# A nanobody against a DUF7716 domain

The target, a DUF7716 domain-containing protein from Burkholderiales, posed a problem of charge and water. Its sequence is rich in aspartate and glutamate, mixed with arginines and aromatic residues. A binder covering such a surface has to find nonpolar contact while compensating the charged groups that it strips of solvent.

Target sequence, possibly one domain of a larger protein: MKTYRSVQDLLDELDSLDWDSALFVDHRAWMADPWHAEILLLEGDDELEDVAPGTHLPKIAKSRNMRQLFDMQTFRGIVEFERRRNSTASLADIVFAVNYYREMDDFYDPQD

Starting nanobody (VHH), 118 residues: QVQLVQSGGGLVQAGGSLRLSCAASVRISLFKMMGWYRQAPGKQRELVADIINGDDKYYADSGKGRFTISRDNAKNTVYLQMNRLKPEDTAVYYCHAYGPKRVGAAAWGQGTQVTVSS

Here is the predicted structure of the unmutated complex.
Amino acid sequence: MKTYRSVQDLLDELDSLDWDSALFVDHRAWMADPWHAEILLLEGDDELEDVAPGTHLPKIAKSRNMRQLFDMQTFRGIVEFERRRNSTASLADIVFAVNYYREMDDFYDPQD
Amino acid sequence: QVQLVQSGGGLVQAGGSLRLSCAASVRISLFKMMGWYRQAPGKQRELVADIINGDDKYYADSGKGRFTISRDNAKNTVYLQMNRLKPEDTAVYYCHAYGPKRVGAAAWGQGTQVTVSS
């Protein structure tokens, strides 16, 4: 288990993170200030499969009022696509792309 | 569930060539990105090459000039042609595709071993 105090701190480690991990946030904190919202990273079956009764939500995420933002594979795909289409993508561009995928269930691509 | 089925790979001497194939169970035009990652023992999985929107190709520095990615929409297949292979290219190669949530968001092939002997 890891915690990040900002999305920038998460992105700085992104290439070293377990592809089978998942990211959790307090939804209200993320929508209010995604740059400084705490992000919980859960890794492996021990953390991800220890779920609250009758749910698929890990107990540690539930106790922190957190919900899954993305699994790592999807999150990495969003970041890689944004950086590929915009070689100078800022933190704000990445956050926009992440939130676009949350809203639209698809990658942000202005060329569509 | 989308399936990506890989073929190709194997053992080759340094300076040789291999072609990897990745066949999808759905039309590959449904994906925004398709390509390959690789993972050597004890190392992180790294991007090798991909195609965005069917025509915009990217190559990581490790394979630039030696590797060619292509796709065949009629066969729902993406290819990685690897030329002038080096021992450093030894890894398990994974095909992947990223798309909208309705096609599974992310899909991965089963992996294929590429071994380059000196």

All structures and binding effects described here were computed, and none was measured. Residues are numbered sequentially along each chain, without an antibody numbering scheme, and mutations always refer to the binder. Each variant was made from the parent sequence, meaning the best design up to that point, and compared with it. The starting design had no reliably modelled position on the target.

## Positions across the three CDRs

For the K32T variant, predicted affinity fell relative to the parent sequence. The mutation replaced a long, positively charged side chain in CDR1 with a short, neutral one. Losing a positive charge could be costly against an acidic target, but neither design docked convincingly, so no particular contact could be blamed.

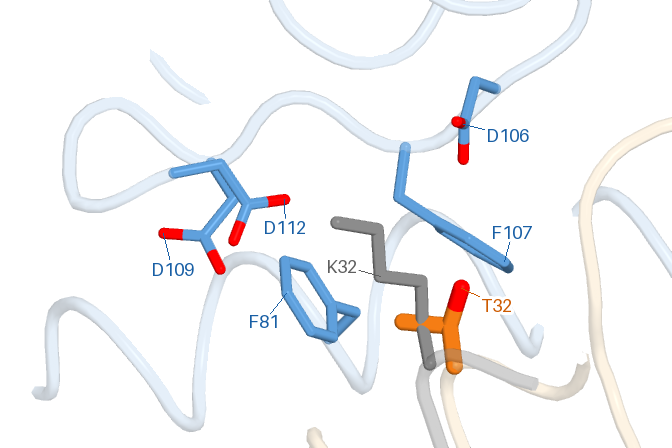
K32T near target Phe81, Asp106, Phe107, Asp109 and Asp112, with the old side chain in gray, the new one in orange and target residues in blue. Throughout, dashed lines are the polar contacts of just the one model drawn; the description keeps to bonds found in a majority of the models.

The computed verdict on D50W was weaker binding than the parent sequence. A small carboxylate in CDR2 became a bulky indole, changing both charge and shape. With the binding geometry uncertain before and after, the two effects could not be separated.

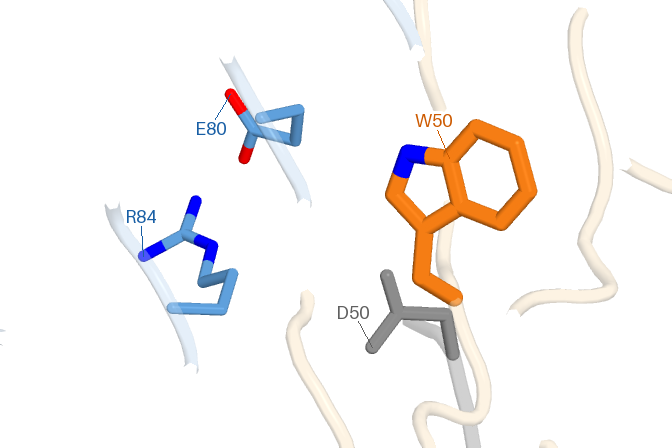
D50W with target Glu80 and Arg84.

Applied to this binder, P100F was predicted to be detrimental. It removed the proline ring that restrained the CDR3 backbone and added a large aromatic group. Neither residue could be assigned a dependable partner on the target.

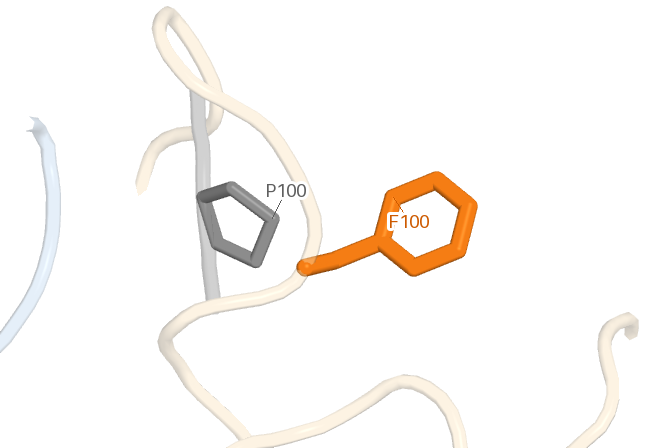
P100F, with the old binder laid onto the new pose and no target residue close enough to be drawn.

Introduced into the parent sequence, P100M loosened modelled binding. Methionine is nonpolar like phenylalanine but can bend to fit an uneven surface. That flexibility did not produce a well-defined complex, and the cause of the loss remained unclear.

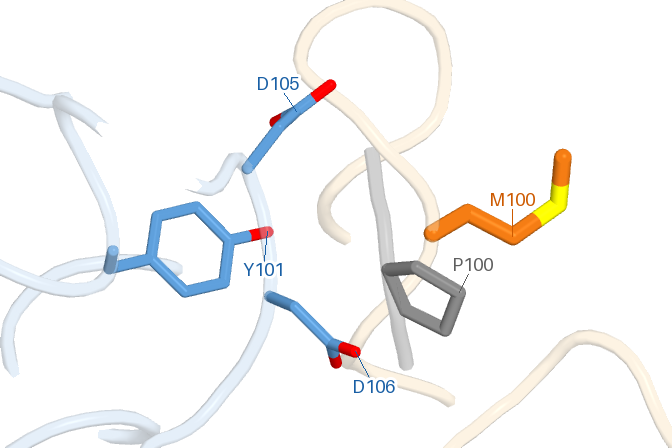
P100M with target Tyr101, Asp105 and Asp106.

For the P100Y variant, expected affinity dropped. Tyrosine offered a hydrogen-bonding hydroxyl as well as a ring, yet the placement stayed unresolved. Together, these substitutions suggested that a large side chain at position 100 did not help the starting design, although no contacts showed why.

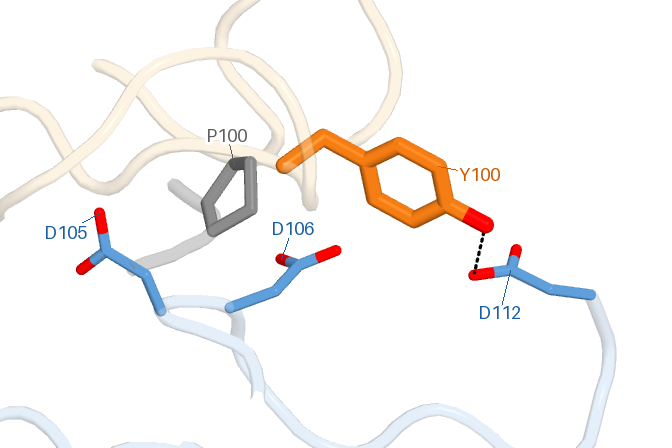
P100Y, with the old binder laid onto the new pose, alongside target Asp105, Asp106 and Asp112.

The prediction for Y98K was weakened binding. An aromatic ring in CDR3 gave way to a flexible, positively charged chain, again without a trustworthy model of the complex. Adding positive charge was evidently not enough in itself, even against an acidic protein.

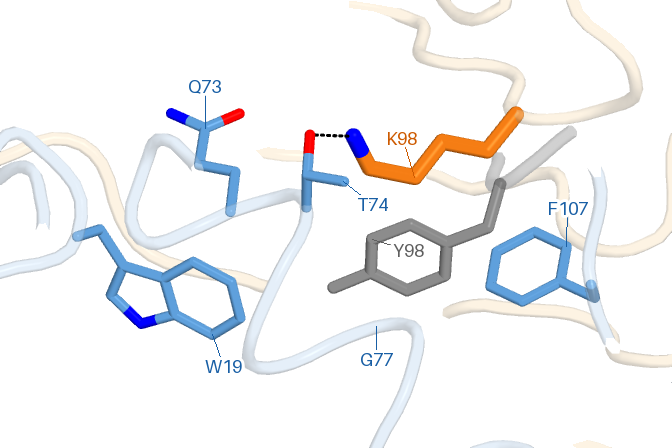
Y98K with target Trp19, Gln73, Thr74, Gly77 and Phe107.

The pair M33F/Y58K was predicted to be roughly neutral for binding. It put a ring into CDR1 and exchanged a ring for a positive charge in CDR2. The binder still had no settled orientation, and the result could have reflected either two small effects or opposing ones. The starting sequence remained the parent.

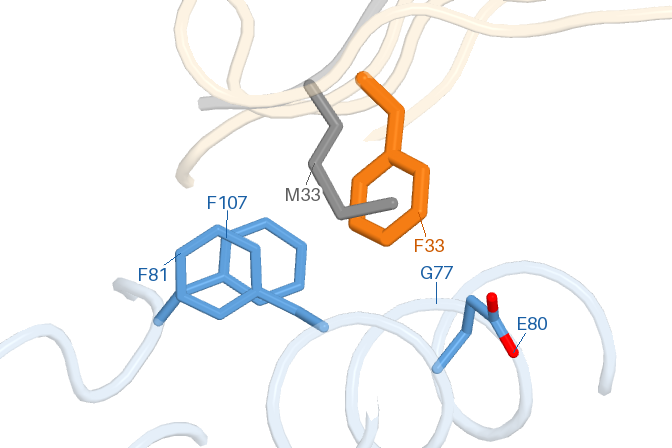
M33F with target Gly77, Glu80, Phe81 and Phe107.

Built into the parent sequence, Y98H/A106V greatly tightened predicted binding, and both CDR3 mutations were carried forward. Where the parent had no clear placement, this variant formed a defined interface. Binder His98 rested against target Thr74, Gly77 and Phe107 and made a hydrogen bond to target Tyr101. Binder Val106 lay against target Gln73.

Histidine keeps a flat ring, which lysine lacked, but is smaller than tyrosine and has nitrogens available for hydrogen bonding. It may therefore have fitted the close approach allowed by target Gly77, while valine added nonpolar surface beyond that of alanine. Neither mutation was tested alone, so the gain belonged to the pair.

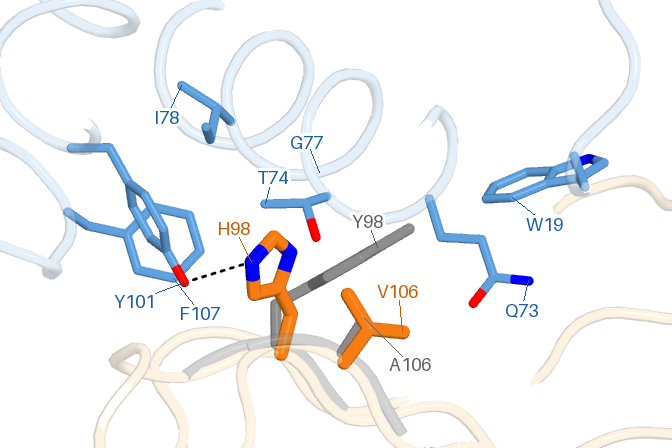
Y98H/A106V with target Trp19, Gln73, Thr74, Gly77, Ile78, Tyr101 and Phe107.

## CDR2 and the middle of CDR3

For the D50E/Y58L variant, computed affinity fell. In the parent sequence, binder Asp50 formed a salt bridge with target Arg84 while sitting near the like-charged target Glu80. Glu50 stayed close to Glu80 but lost the bridge, and Leu58 touched Arg84 as binder Tyr58 had. The longer acid plausibly kept the repulsion without the compensating attraction, though the loss of the ring at position 58 may also have mattered.

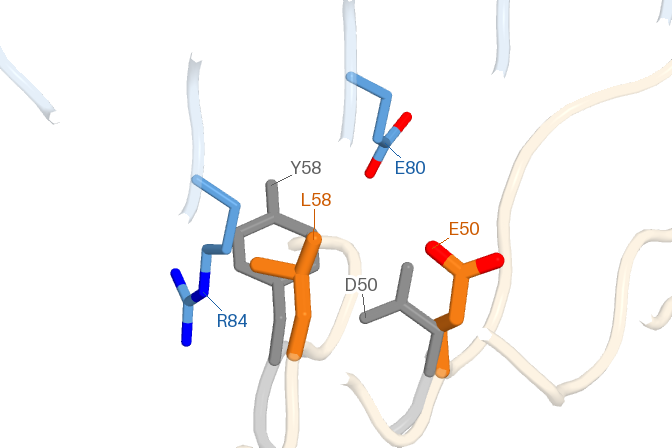
D50E/Y58L with target Glu80 and Arg84.

The call for D50N/Y58Q was much weaker predicted binding. Binder Asp50 and Tyr58 had both engaged target Arg84, and with two neutral amides in their place the complex could no longer be modelled reliably. Asparagine is about the size of aspartate but cannot form a salt bridge, and glutamine has no ring to lay against an arginine. Either loss, or both, could have undermined this part of the interface.

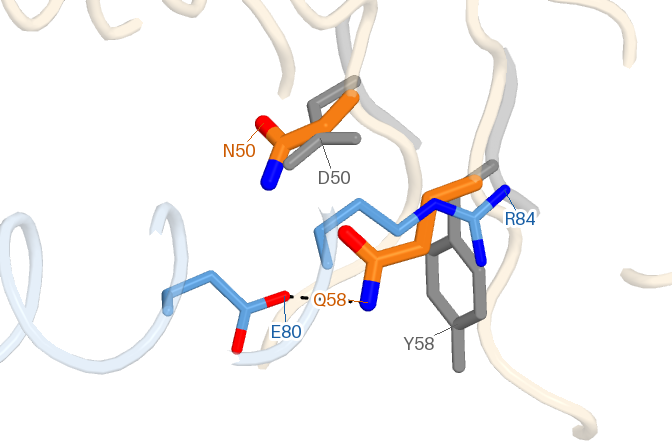
D50N/Y58Q with target Glu80 and Arg84.

In this binder, G99L/K101Y was predicted to be strongly detrimental. The backbone of binder Gly99 had made a hydrogen bond to target Tyr101. Binder Lys101 had lain against target Asp105, with a hydrogen bond between their backbones. The variant had no dependable docking geometry. Although backbone bonds can survive a substitution, a leucine in place of glycine may have crowded or reshaped the loop, and tyrosine removed a positive charge beside an acidic stretch.

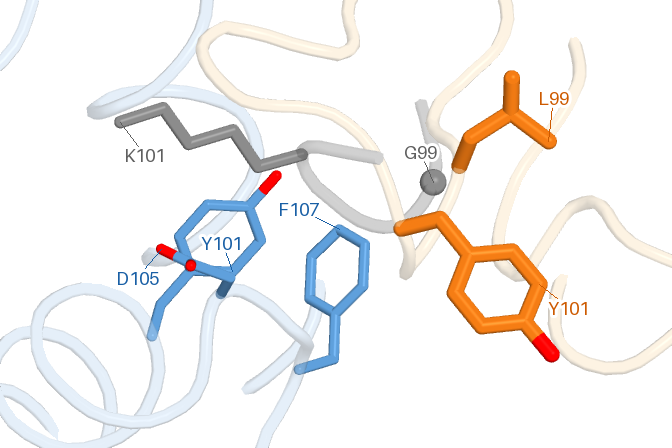
G99L/K101Y laid onto the earlier design's pose, with target Tyr101, Asp105 and Phe107.

Added to the parent sequence, Y58F/P100S tightened modelled binding, and this variant became the parent. Binder Phe58 sat against target Arg84 just as tyrosine had, and binder Ser100 took over proline's contact with target Asp106. The unchanged partners did not explain the gain. A small polar residue might suit the neighborhood of an aspartate, or might let the loop relax, but its effect could not be separated from the removal of the hydroxyl at position 58.

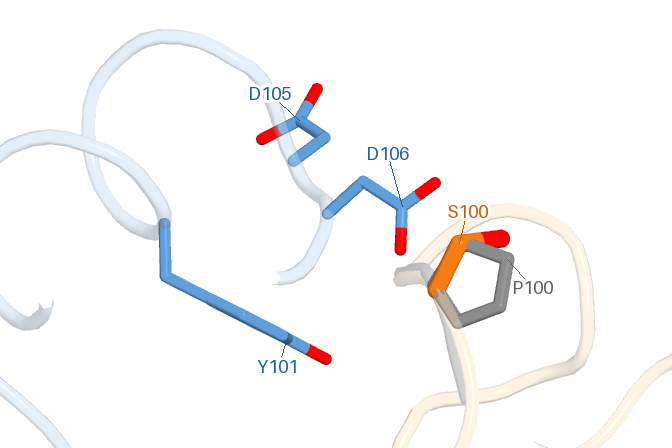
P100S with target Tyr101, Asp105 and Asp106.

## Charged positions in the loops

For the F58K variant, predicted affinity rose, and Lys58 was carried forward. Phenylalanine had only leaned on target Arg84. Lysine kept that contact and added a salt bridge to target Glu80, at the price of placing its charge near that of Arg84. Elsewhere, binder Lys32 gained a contact with target Asp109, and binder Gln44 made a hydrogen bond to the backbone of target Ser16.

The new bridge probably outweighed the repulsion, and it may have eased the close approach of binder Asp50 to target Glu80. Lysine at this position had brought no net gain in M33F/Y58K, but that variant carried another mutation and lacked a defined interface.

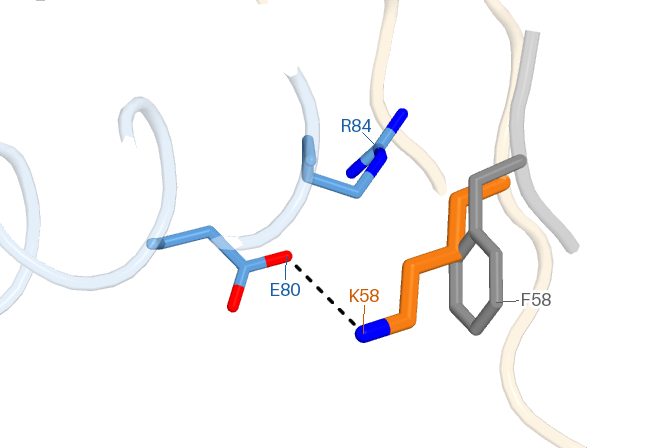
F58K with target Glu80 and Arg84.

The computed verdict on G99W/K101V was far weaker binding than the parent sequence. Binder Gly99 had held its backbone hydrogen bond to target Tyr101, while binder Lys101 touched target Tyr101 and Asp105 and bonded to the latter through the backbone. After mutation, no credible complex remained. As with G99L/K101Y, the glycine had been enlarged and the lysine's charge removed together. This segment seemed to need its original shape or charge, but which position mattered more was unknown.

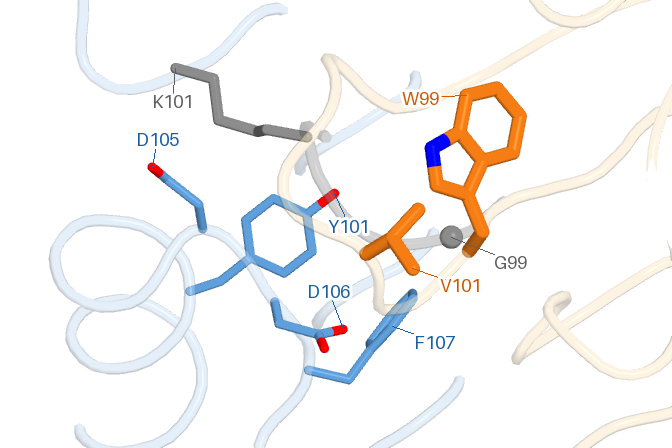
G99W/K101V laid onto the earlier design's pose, with target Tyr101, Asp105, Asp106 and Phe107.

The pair D50N/S100D was predicted to be very harmful to binding. Binder Asn50 escaped the repulsion from target Glu80, but made only a hydrogen bond to target Arg84 in place of the salt bridge. Binder Asp100 touched target Asp106 as serine had, now setting two negative charges side by side. Binder Lys32 also lost its packing against target Asp109. Both mutations offered an electrostatic explanation, since one gave up an attraction and the other introduced a repulsion.

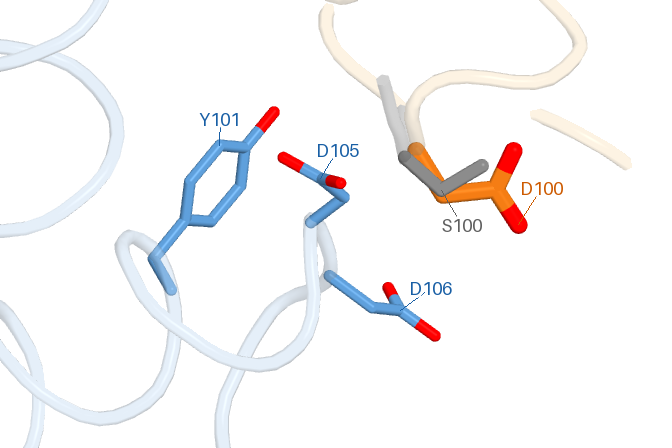
S100D with target Tyr101, Asp105 and Asp106.

Placed in the parent sequence, K32P/R102N loosened predicted binding. Binder Lys32 had lain against target Phe81, Phe107 and Asp109 and formed salt bridges with target Asp109 and Asp112. Proline kept the aromatic contacts but lost the acidic partners, and binder Asn53 lost its contact with target Phe81. Binder Arg102 had only grazed target Asp105, and Asn102 had no persistent partner. The lost bridges were the likeliest cause, consistent with the earlier decline for K32T, though R102N also removed a positive charge and was never tested alone.

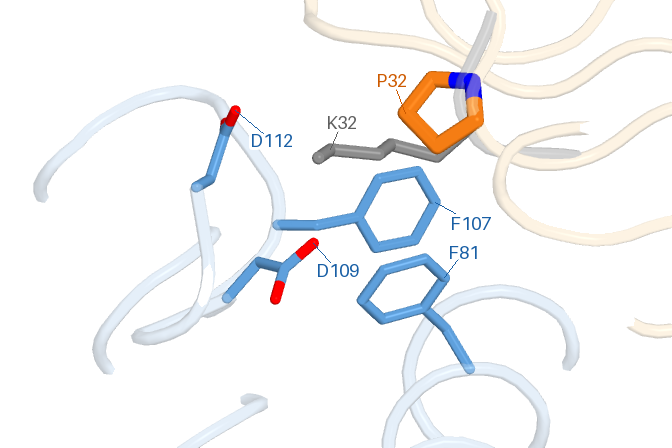
K32P with target Phe81, Phe107, Asp109 and Asp112.

## The whole interface

The best design overall was the F58K variant, which differed from the start by Y58K/Y98H/P100S/A106V. It had a confidently modelled interface and was predicted to bind far better than the starting nanobody.

Final sequence: QVQLVQSGGGLVQAGGSLRLSCAASVRISLFKMMGWYRQAPGKQRELVADIINGDDKKYADSGKGRFTISRDNAKNTVYLQMNRLKPEDTAVYYCHAHGSKRVGAVAWGQGTQVTVSS

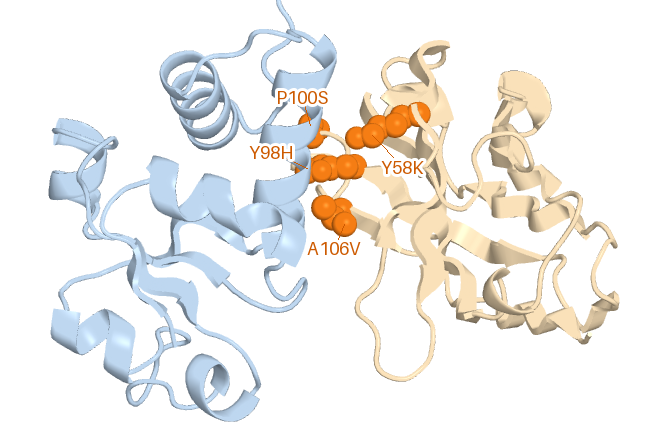
The whole final complex, with the target in pale blue, the binder in pale orange and the side chains that differ from the start as orange spheres.

On the target's helical surface, the predictions favored a compact, hydrogen-bonding ring at binder position 98, against target Thr74, Gly77 and Tyr101, together with a small branched side chain at position 106, against target Gln73. Binder Met33 and Ile52 supplied nonpolar contact around target Phe81. Framework residues Tyr37 and Trp108 covered target Trp19, although their contribution was not tested.

Target Glu80 and Arg84 were best met by complementary charges: a short acid at binder position 50 for the arginine, accompanied by binder Asp56, and lysine at position 58 for the glutamate. Along the acidic loop from target Asp105 to Asp112, the favored designs kept lysine at binder positions 32 and 101, glycine at 99 and a small, neutral residue at 100.

The predictions argued against lengthening or neutralizing binder Asp50, placing an acid beside target Asp106, removing the charge of binder Lys32, or replacing binder Gly99 and Lys101 with hydrophobic residues. Most of that evidence came from paired mutations, so it applies more firmly to the combinations than to any single residue.